The binder covers a patch on a VOC domain-containing protein from Sphingomonadaceae, made up of an exposed helix, the strands beside it and the end of a second helix. The binder itself is a 72-residue helical miniprotein. Every structure and outcome here is a model's prediction, not a measurement.

Target sequence: MQLNLLVLRAHNPERLAGFYTGLGLRFTPEKHGSGPLHMACDTGHGIFEIYPCSEAHTHTRGVRIGFAVTDLDGHCRQVESGFGRLVRAPQVTEWGRTATIEDPEGHVIDLTEID

Starting binder: NVEEIELKEDASVEELIEIFKIVSDEMGYMGHFTLDYFIYLYQAGSDEEIIKELLRRNIKELMEEYKKRKSQ

Folding the sequences together gives this model.
């Protein structure tokens, strides 16, 4: 069994997609049948999608996700200069150098530096 | 200047990008990711009608927030 899909529900899907695209992911607009316009990214290991909130699908604030990144300090600098928020600055932990950020929609993101 | 901006029905993607930049700069937003993302979508050849739809929505949201802040 493999995790192959992540869906976030956002107030502004394209703004959120822009934030993650600025961090190195690539989102494109998509529409499937009569469904809403949404943003999609193929991460190489699964699909990361951002859909608008609706009456049936409320905002995903409260989710926690993690990304492995090659330039932790660079990503944190971009967050501080953009719409995101740096929650915990880069520091050494038992899992290596990590930081915690919040995206423009309030989702909590752990970043772990890799080579 | 935000109060004077008119979103013409026939505005091009380039015109809407310029308007978005003006409004976001006035609001104090750096607009780094969002503006760059719209430019990226346009340069990558994404459907122009989709780009316009997204731009119009985001410009309207920023203008509404501008009016809200000014009235407080």

At the start, the binder's second helix lays Phe33 and Tyr37 along the target's exposed helix, around Gly18. Its third helix brings Leu54, Arg57 and Asn58 up to the target's Glu14.

## Round 1: Leu54 to Met

Introduced into the binder, Leu54 to Met improves predicted affinity. Leucine, on the third helix, touches only the target's Glu14. Methionine keeps that contact and also reaches Pro29, Leu37 and Met39, so its longer, flexible chain probably fills this hydrophobic patch better. This becomes the best design so far.

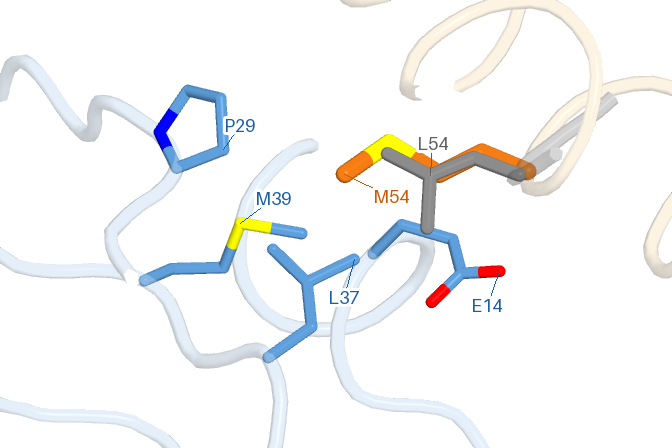
Leu54 to Met beside target Glu14, Pro29, Leu37 and Met39, with the old side chain gray, the new one orange and the target's residues blue. In every panel, a dashed line is a polar contact in that particular model; some don't hold up in repeat predictions, and the text doesn't count them.

## Round 2: Phe33 to Gly

If the binder undergoes Phe33 to Gly, the complex is expected to form about as readily. The ring lies against the target's Phe19, Gly22, Leu23, Gln78, Ser81 and Gly82, while glycine only grazes the surface. New contacts, binder His32 with target Phe83 and binder Thr34 with target Arg15, may compensate. Phe33 stays for now.

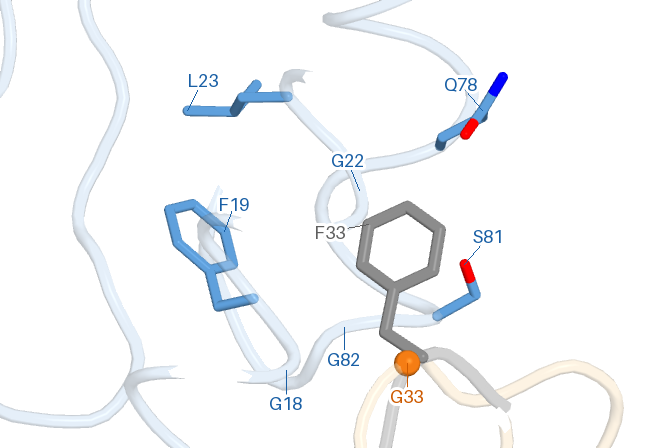
Phe33 to Gly, with target Gly18, Phe19, Gly22, Leu23, Gln78, Ser81 and Gly82.

## Round 3: Arg57 to Lys

Under Arg57 to Lys, the modelled interface becomes stronger. Lysine keeps the salt bridge to the target's Glu14 but gives up arginine's contact with Asn12 and its hydrogen bond to the His11 backbone. Elsewhere, binder Thr34 meets target Arg15 while other contacts lapse, so the gain has no clear explanation. Lys57 is carried forward.

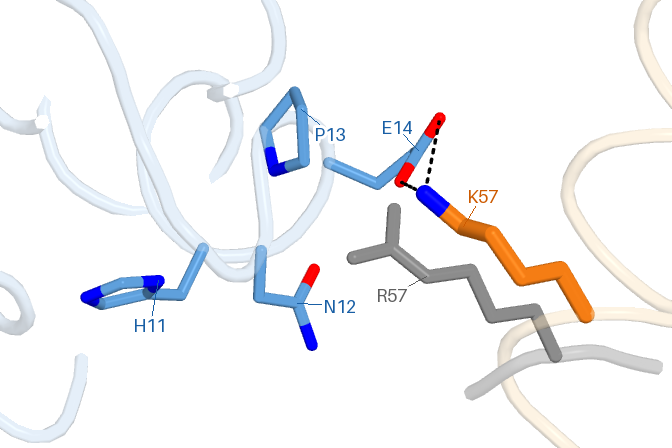
Arg57 to Lys, with target His11, Asn12, Pro13 and Glu14.

## Round 4: Phe38 to Tyr and Met54 to Thr

The binder is altered by Phe38 to Tyr and Met54 to Thr, and its predicted grip loosens sharply. The model can no longer place it reliably. Both original residues touch the target's Glu14. Threonine may be too short to reach the hydrophobic patch, or tyrosine's hydroxyl may crowd the site, but the effects cannot be separated. Neither is kept.

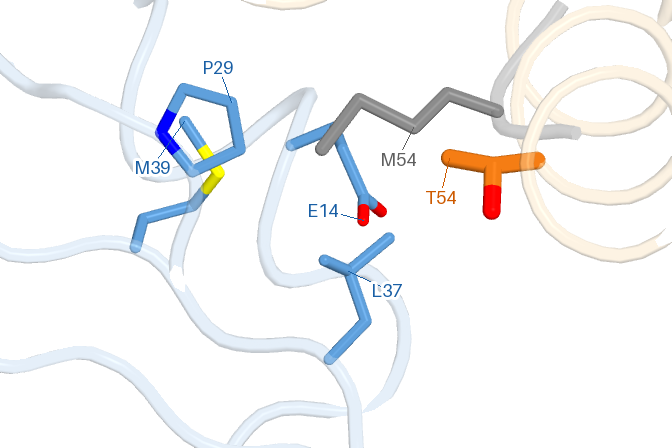
Met54 to Thr, with target Glu14, Pro29, Leu37 and Met39.

## Round 5: Lys57 to Val

For Lys57 to Val, the computed change in binding is a large decrease. No dependable binding arrangement emerges. Valine is short and uncharged, so it cannot make the salt bridge to the target's Glu14 that both lysine and arginine provide, which is the likely cause. Lys57 stays.

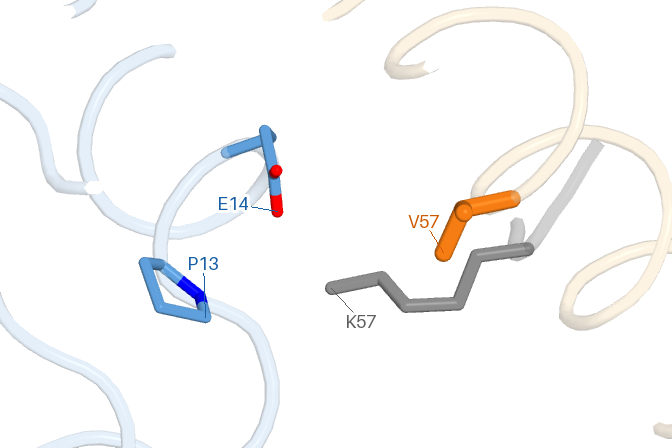
Lys57 to Val, with target Pro13 and Glu14.

## Round 6: Met30 to Ala

Met30 to Ala leaves predicted affinity about where it was. This position lies in the loop before the binder's second helix, and neither residue makes lasting contact with the target. The best design so far is unchanged.

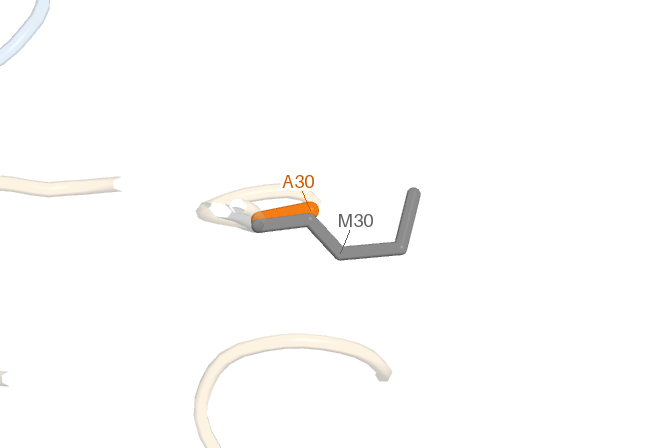
Met30 to Ala, with no target residue near enough to draw.

## Round 7: Met30 to Ala and Phe33 to Leu

With Met30 to Ala and Phe33 to Leu together, the complex is predicted to form more readily. Ala30 still sits clear of the target. Leu33 lets go of the target's Phe19, Gly22 and Leu23 but keeps Gln78, Ser81 and Gly82, including a backbone hydrogen bond with Ser81. Binder Tyr40 also regains contact with target Arg26.

Ala30 alone was neutral, which points to leucine or the combination, perhaps through an easier fit on this shallow surface. Both mutations are carried forward.

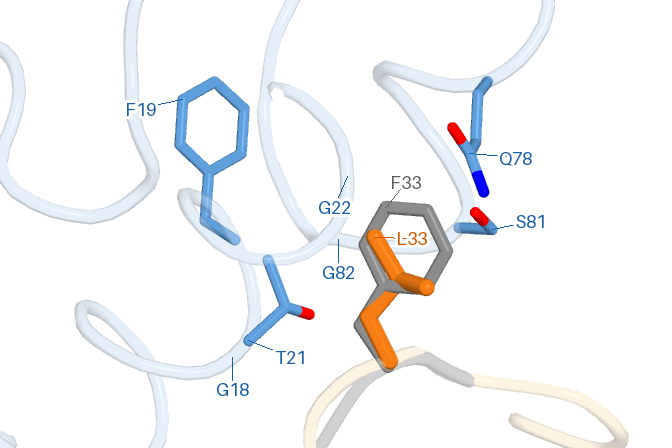
Phe33 to Leu, with target Gly18, Phe19, Thr21, Gly22, Gln78, Ser81 and Gly82.

## Round 8: Asn58 to Tyr

Under Asn58 to Tyr, the predicted interface becomes much weaker. Asparagine, on the third helix, hydrogen bonds to the target's Asn12 and Glu14, whereas the tyrosine variant finds no convincing placement. A large ring probably cannot reproduce those close polar contacts. Asn58 stays.

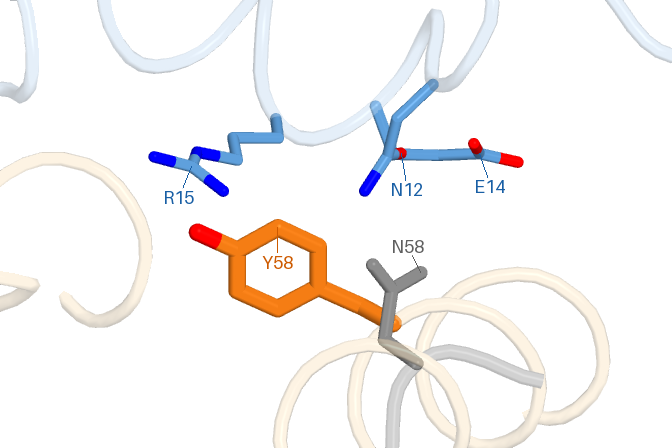
Asn58 to Tyr, with target Asn12, Glu14 and Arg15.

## Round 9: Leu62 to Phe

Changing Leu62 to Phe greatly loosens the binder's modelled grip. Leucine just brushes the target's Arg15, while phenylalanine presses against Arg15 and Phe83. Binder Tyr29 gains contacts with target Gln78 and Ser81, but binder Leu33 loses its hold on Ser81 and Gly82, backbone bond included. The extra bulk seems to shift the binder out of its seat, and the mutation is dropped.

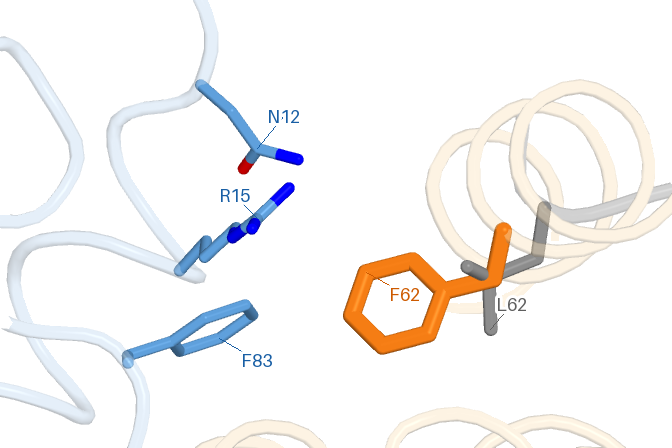
Leu62 to Phe, with target Asn12, Arg15 and Phe83.

## Round 10: Leu33 to Asn

For Leu33 to Asn, the model predicts essentially no change in binding. Asparagine trades the target's Gln78 for Gly18 and keeps Ser81, Gly82 and the backbone hydrogen bond. A polar residue of similar size can apparently serve here. Leu33 remains.

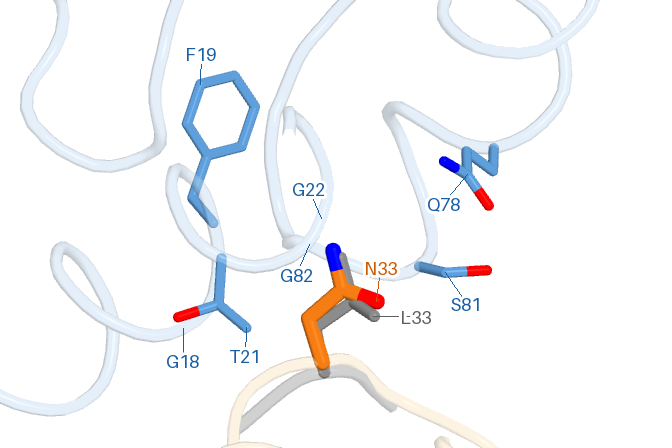
Leu33 to Asn, with target Gly18, Phe19, Thr21, Gly22, Gln78, Ser81 and Gly82.

## Round 11: Asn58 to Phe

Putting Asn58 to Phe into the binder severely compromises predicted affinity. As with tyrosine, the bound position is uncertain. Phenylalanine's side chain cannot hydrogen bond to the target's Asn12 or Glu14 and may crowd them as well. It is not kept.

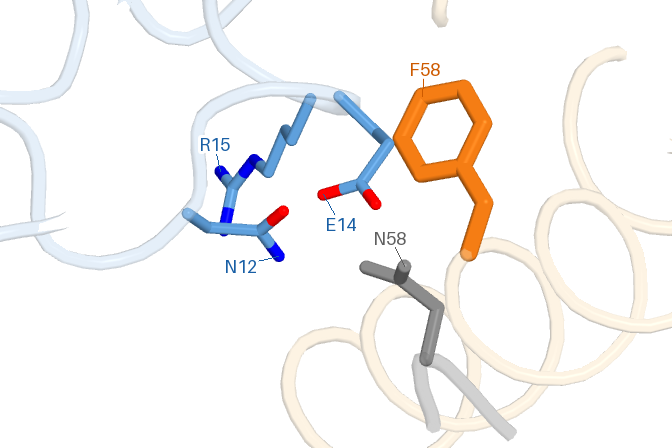
Asn58 to Phe, with target Asn12, Glu14 and Arg15.

## Round 12: Asn58 to Asp

If the binder takes Asn58 to Asp, the complex is expected to form far less readily. Again there is no reliable placement. Aspartate is almost the same size as asparagine, so bulk cannot explain all three substitutions. It lacks the amide's hydrogen bond donor and puts a negative charge beside the target's Glu14, suggesting that the amide itself matters. Asn58 stays.

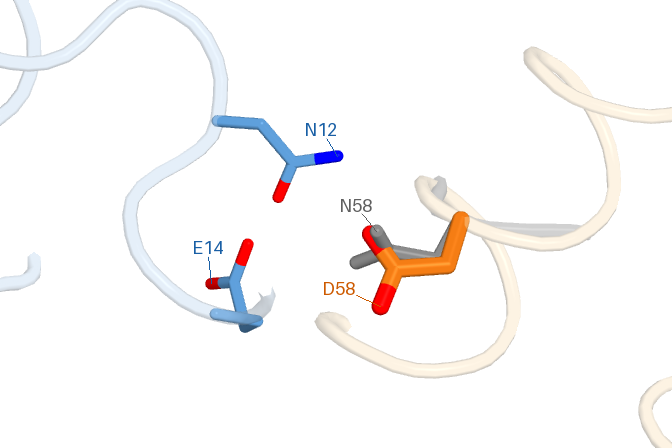
Asn58 to Asp, overlaid on the earlier design's pose, with target Asn12 and Glu14.

## Round 13: Gly31 to Ala and Leu41 to Phe

Under Gly31 to Ala and Leu41 to Phe, the computed interface weakens greatly. The model cannot settle on a bound arrangement. Beforehand, the loop glycine skims the target's Ser81, and Leu41, on the second helix, rests against Pro29. A ring may be too large there, or alanine may strain the loop, but neither is tested alone. Both are dropped.

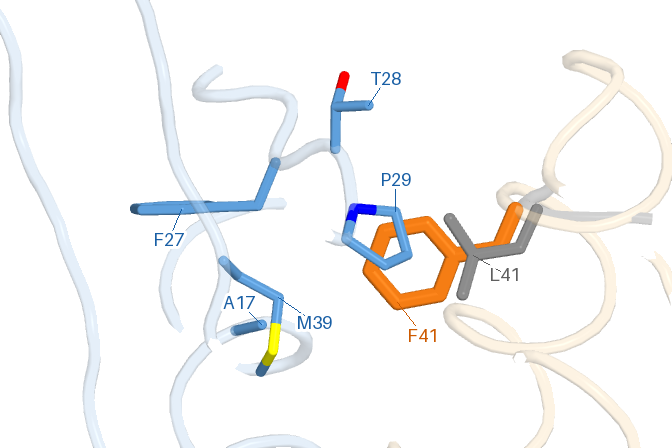
Leu41 to Phe, overlaid on the earlier design's pose, with target Ala17, Phe27, Thr28, Pro29 and Met39.

## Round 14: His32 to Asp

The binder is altered by His32 to Asp, which tightens its predicted grip. Both residues lie against the target's Phe83, and the backbone of binder Ala30 gains a hydrogen bond to target Ser81. Aspartate often stabilizes the start of a helix, so it may help organize this loop, though that is an inference. Asp32 joins the best design so far.

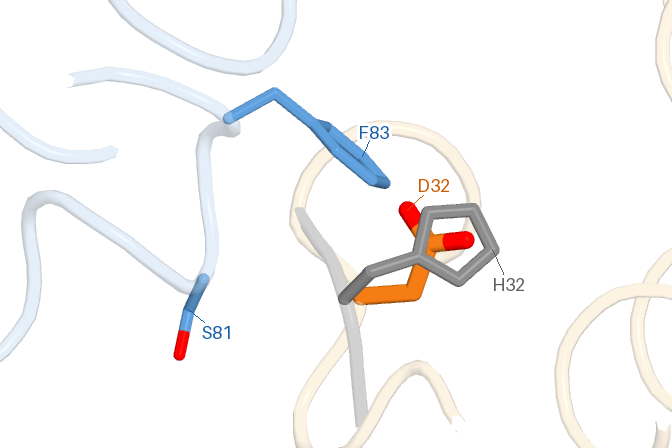
His32 to Asp, with target Ser81 and Phe83.

## Round 15: Glu65 to Asp

For Glu65 to Asp, the predicted change in binding is negligible. Glutamate, late in the third helix, forms a salt bridge with the target's Arg15, which the shorter aspartate hardly reaches. That bridge appears to contribute little. Glu65 is retained.

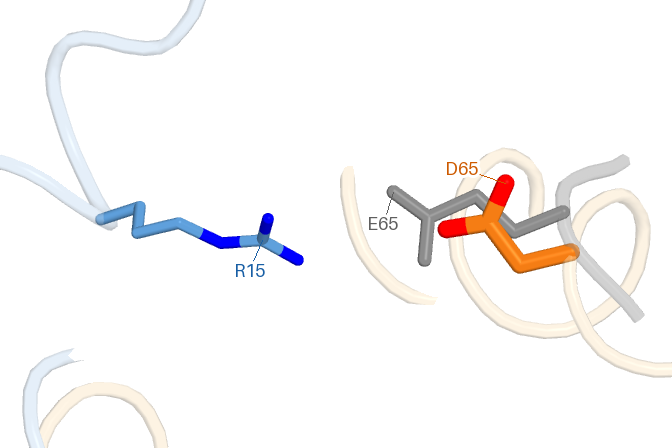
Glu65 to Asp, with target Arg15.

## Round 16: Leu33 to Asn and Tyr40 to Ser

Introduced together, Leu33 to Asn and Tyr40 to Ser reduce predicted affinity. Serine loses tyrosine's contact with the target's Arg26. Asn33 touches Gly18 and Gly82 but this time lacks the backbone bond with Ser81, and hydrogen bonds from binder Ala30, Tyr37 and Glu61 also disappear.

Asn33 was tolerated earlier, which casts suspicion on Ser40, but that was before Asp32 arrived, so the blame is uncertain. Neither is kept.

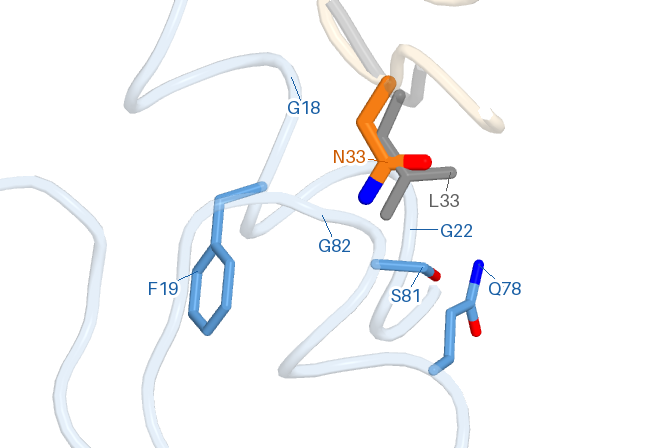
Leu33 to Asn, with target Gly18, Phe19, Gly22, Gln78, Ser81 and Gly82.

## Round 17: Gly31 to Gln and Glu65 to Tyr

With Gly31 to Gln and Glu65 to Tyr, the modelled complex forms about as readily. Gln31 hydrogen bonds to the target's Ser81, while the bond from binder Ala30 to that serine is lost. Tyr65 gives up the salt bridge and only grazes target Arg15.

Position 31 can evidently hold a side chain, which makes Phe41 the likelier problem in round 13 without proving it. The best design so far stands.

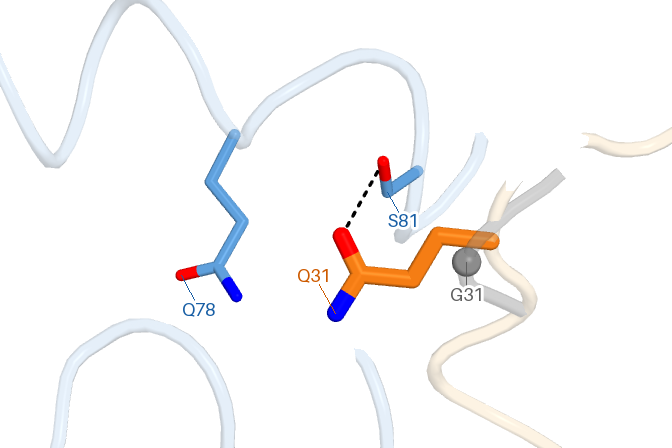
Gly31 to Gln, with target Gln78 and Ser81.

## Round 18: Leu33 to Gly

Under Leu33 to Gly, the predicted interface becomes weaker. Glycine loses the target's Ser81 and Gly82 and merely skims Gly18. Binder Asp32 picks up a salt bridge with target Arg15, but binder Ala30, Glu61 and Glu65 lose their polar links.

Glycine matched phenylalanine in round 2 yet falls short of leucine in this later design, suggesting that a medium-sized side chain helps seat the loop. Leu33 stays.

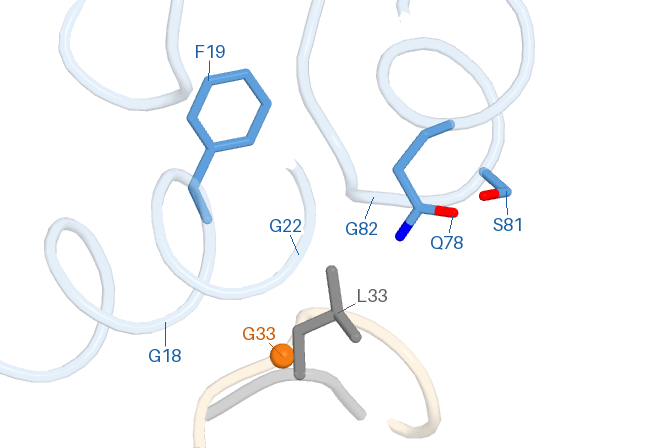
Leu33 to Gly, with target Gly18, Phe19, Gly22, Gln78, Ser81 and Gly82.

## Round 19: Ala30 to Leu

Changing Ala30 to Leu keeps the binder's predicted grip about the same. The hydrogen bond to the target's Ser81 comes from the backbone and survives, which fits with the side chain mattering little. Ala30 is retained.

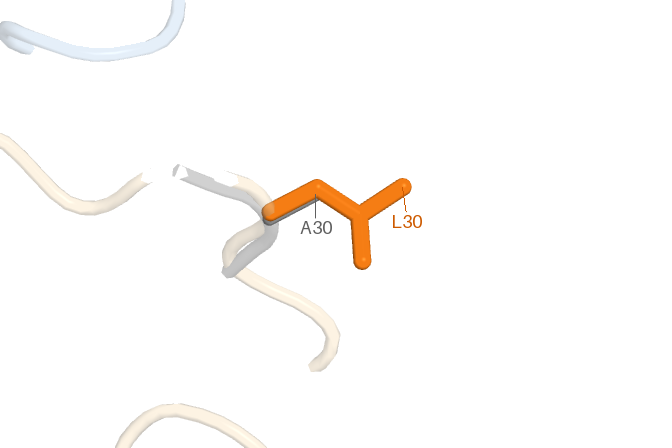
Ala30 to Leu, with no target residue close enough to show.

## The final design and what the target wants

The best design overall comes from round 14 and carries Met30 to Ala, His32 to Asp, Phe33 to Leu, Leu54 to Met and Arg57 to Lys. It is predicted to bind far better than the starting design, with a confidently modelled interface.

Final binder: NVEEIELKEDASVEELIEIFKIVSDEMGYAGDLTLDYFIYLYQAGSDEEIIKEMLRKNIKELMEEYKKRKSQ

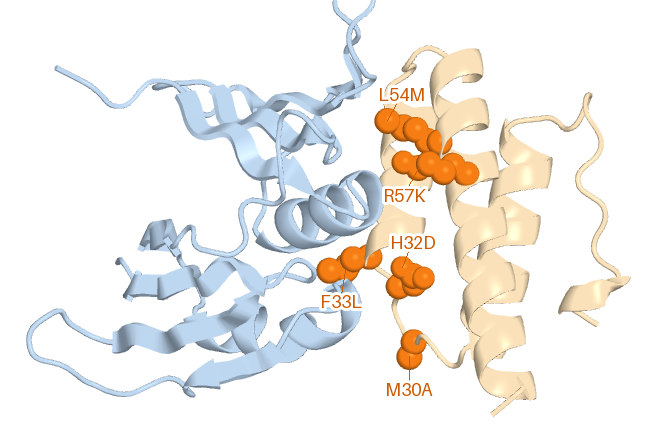
The final complex, with the target pale blue, the binder pale orange and the side chains that differ from the start as orange spheres.

The predictions favor close chemical matching around the target's Asn12 and Glu14. Binder position 57 needs a positive charge, with lysine preferred, and position 58 needs asparagine's amide. Next to them, Met54 supplies a long, flexible hydrophobic chain for the target's Pro29, Leu37 and Met39.

Near the target's Ser81, Gly82 and Phe83, the predictions favor binder Asp32 followed by a medium-sized residue such as Leu33, whose backbone bonds to Ser81. Binder Tyr37, which hydrogen bonds to the target's Phe27 backbone, is never varied, and Phe38, Tyr40 and Leu41 change only in pairs that fare worse, so keeping them is the cautious choice. Binder positions 30 and 65 look tolerant.

In the binder, the predictions argue against valine at 57, aromatics or aspartate at 58, phenylalanine at 62 and, in the final design, glycine at 33.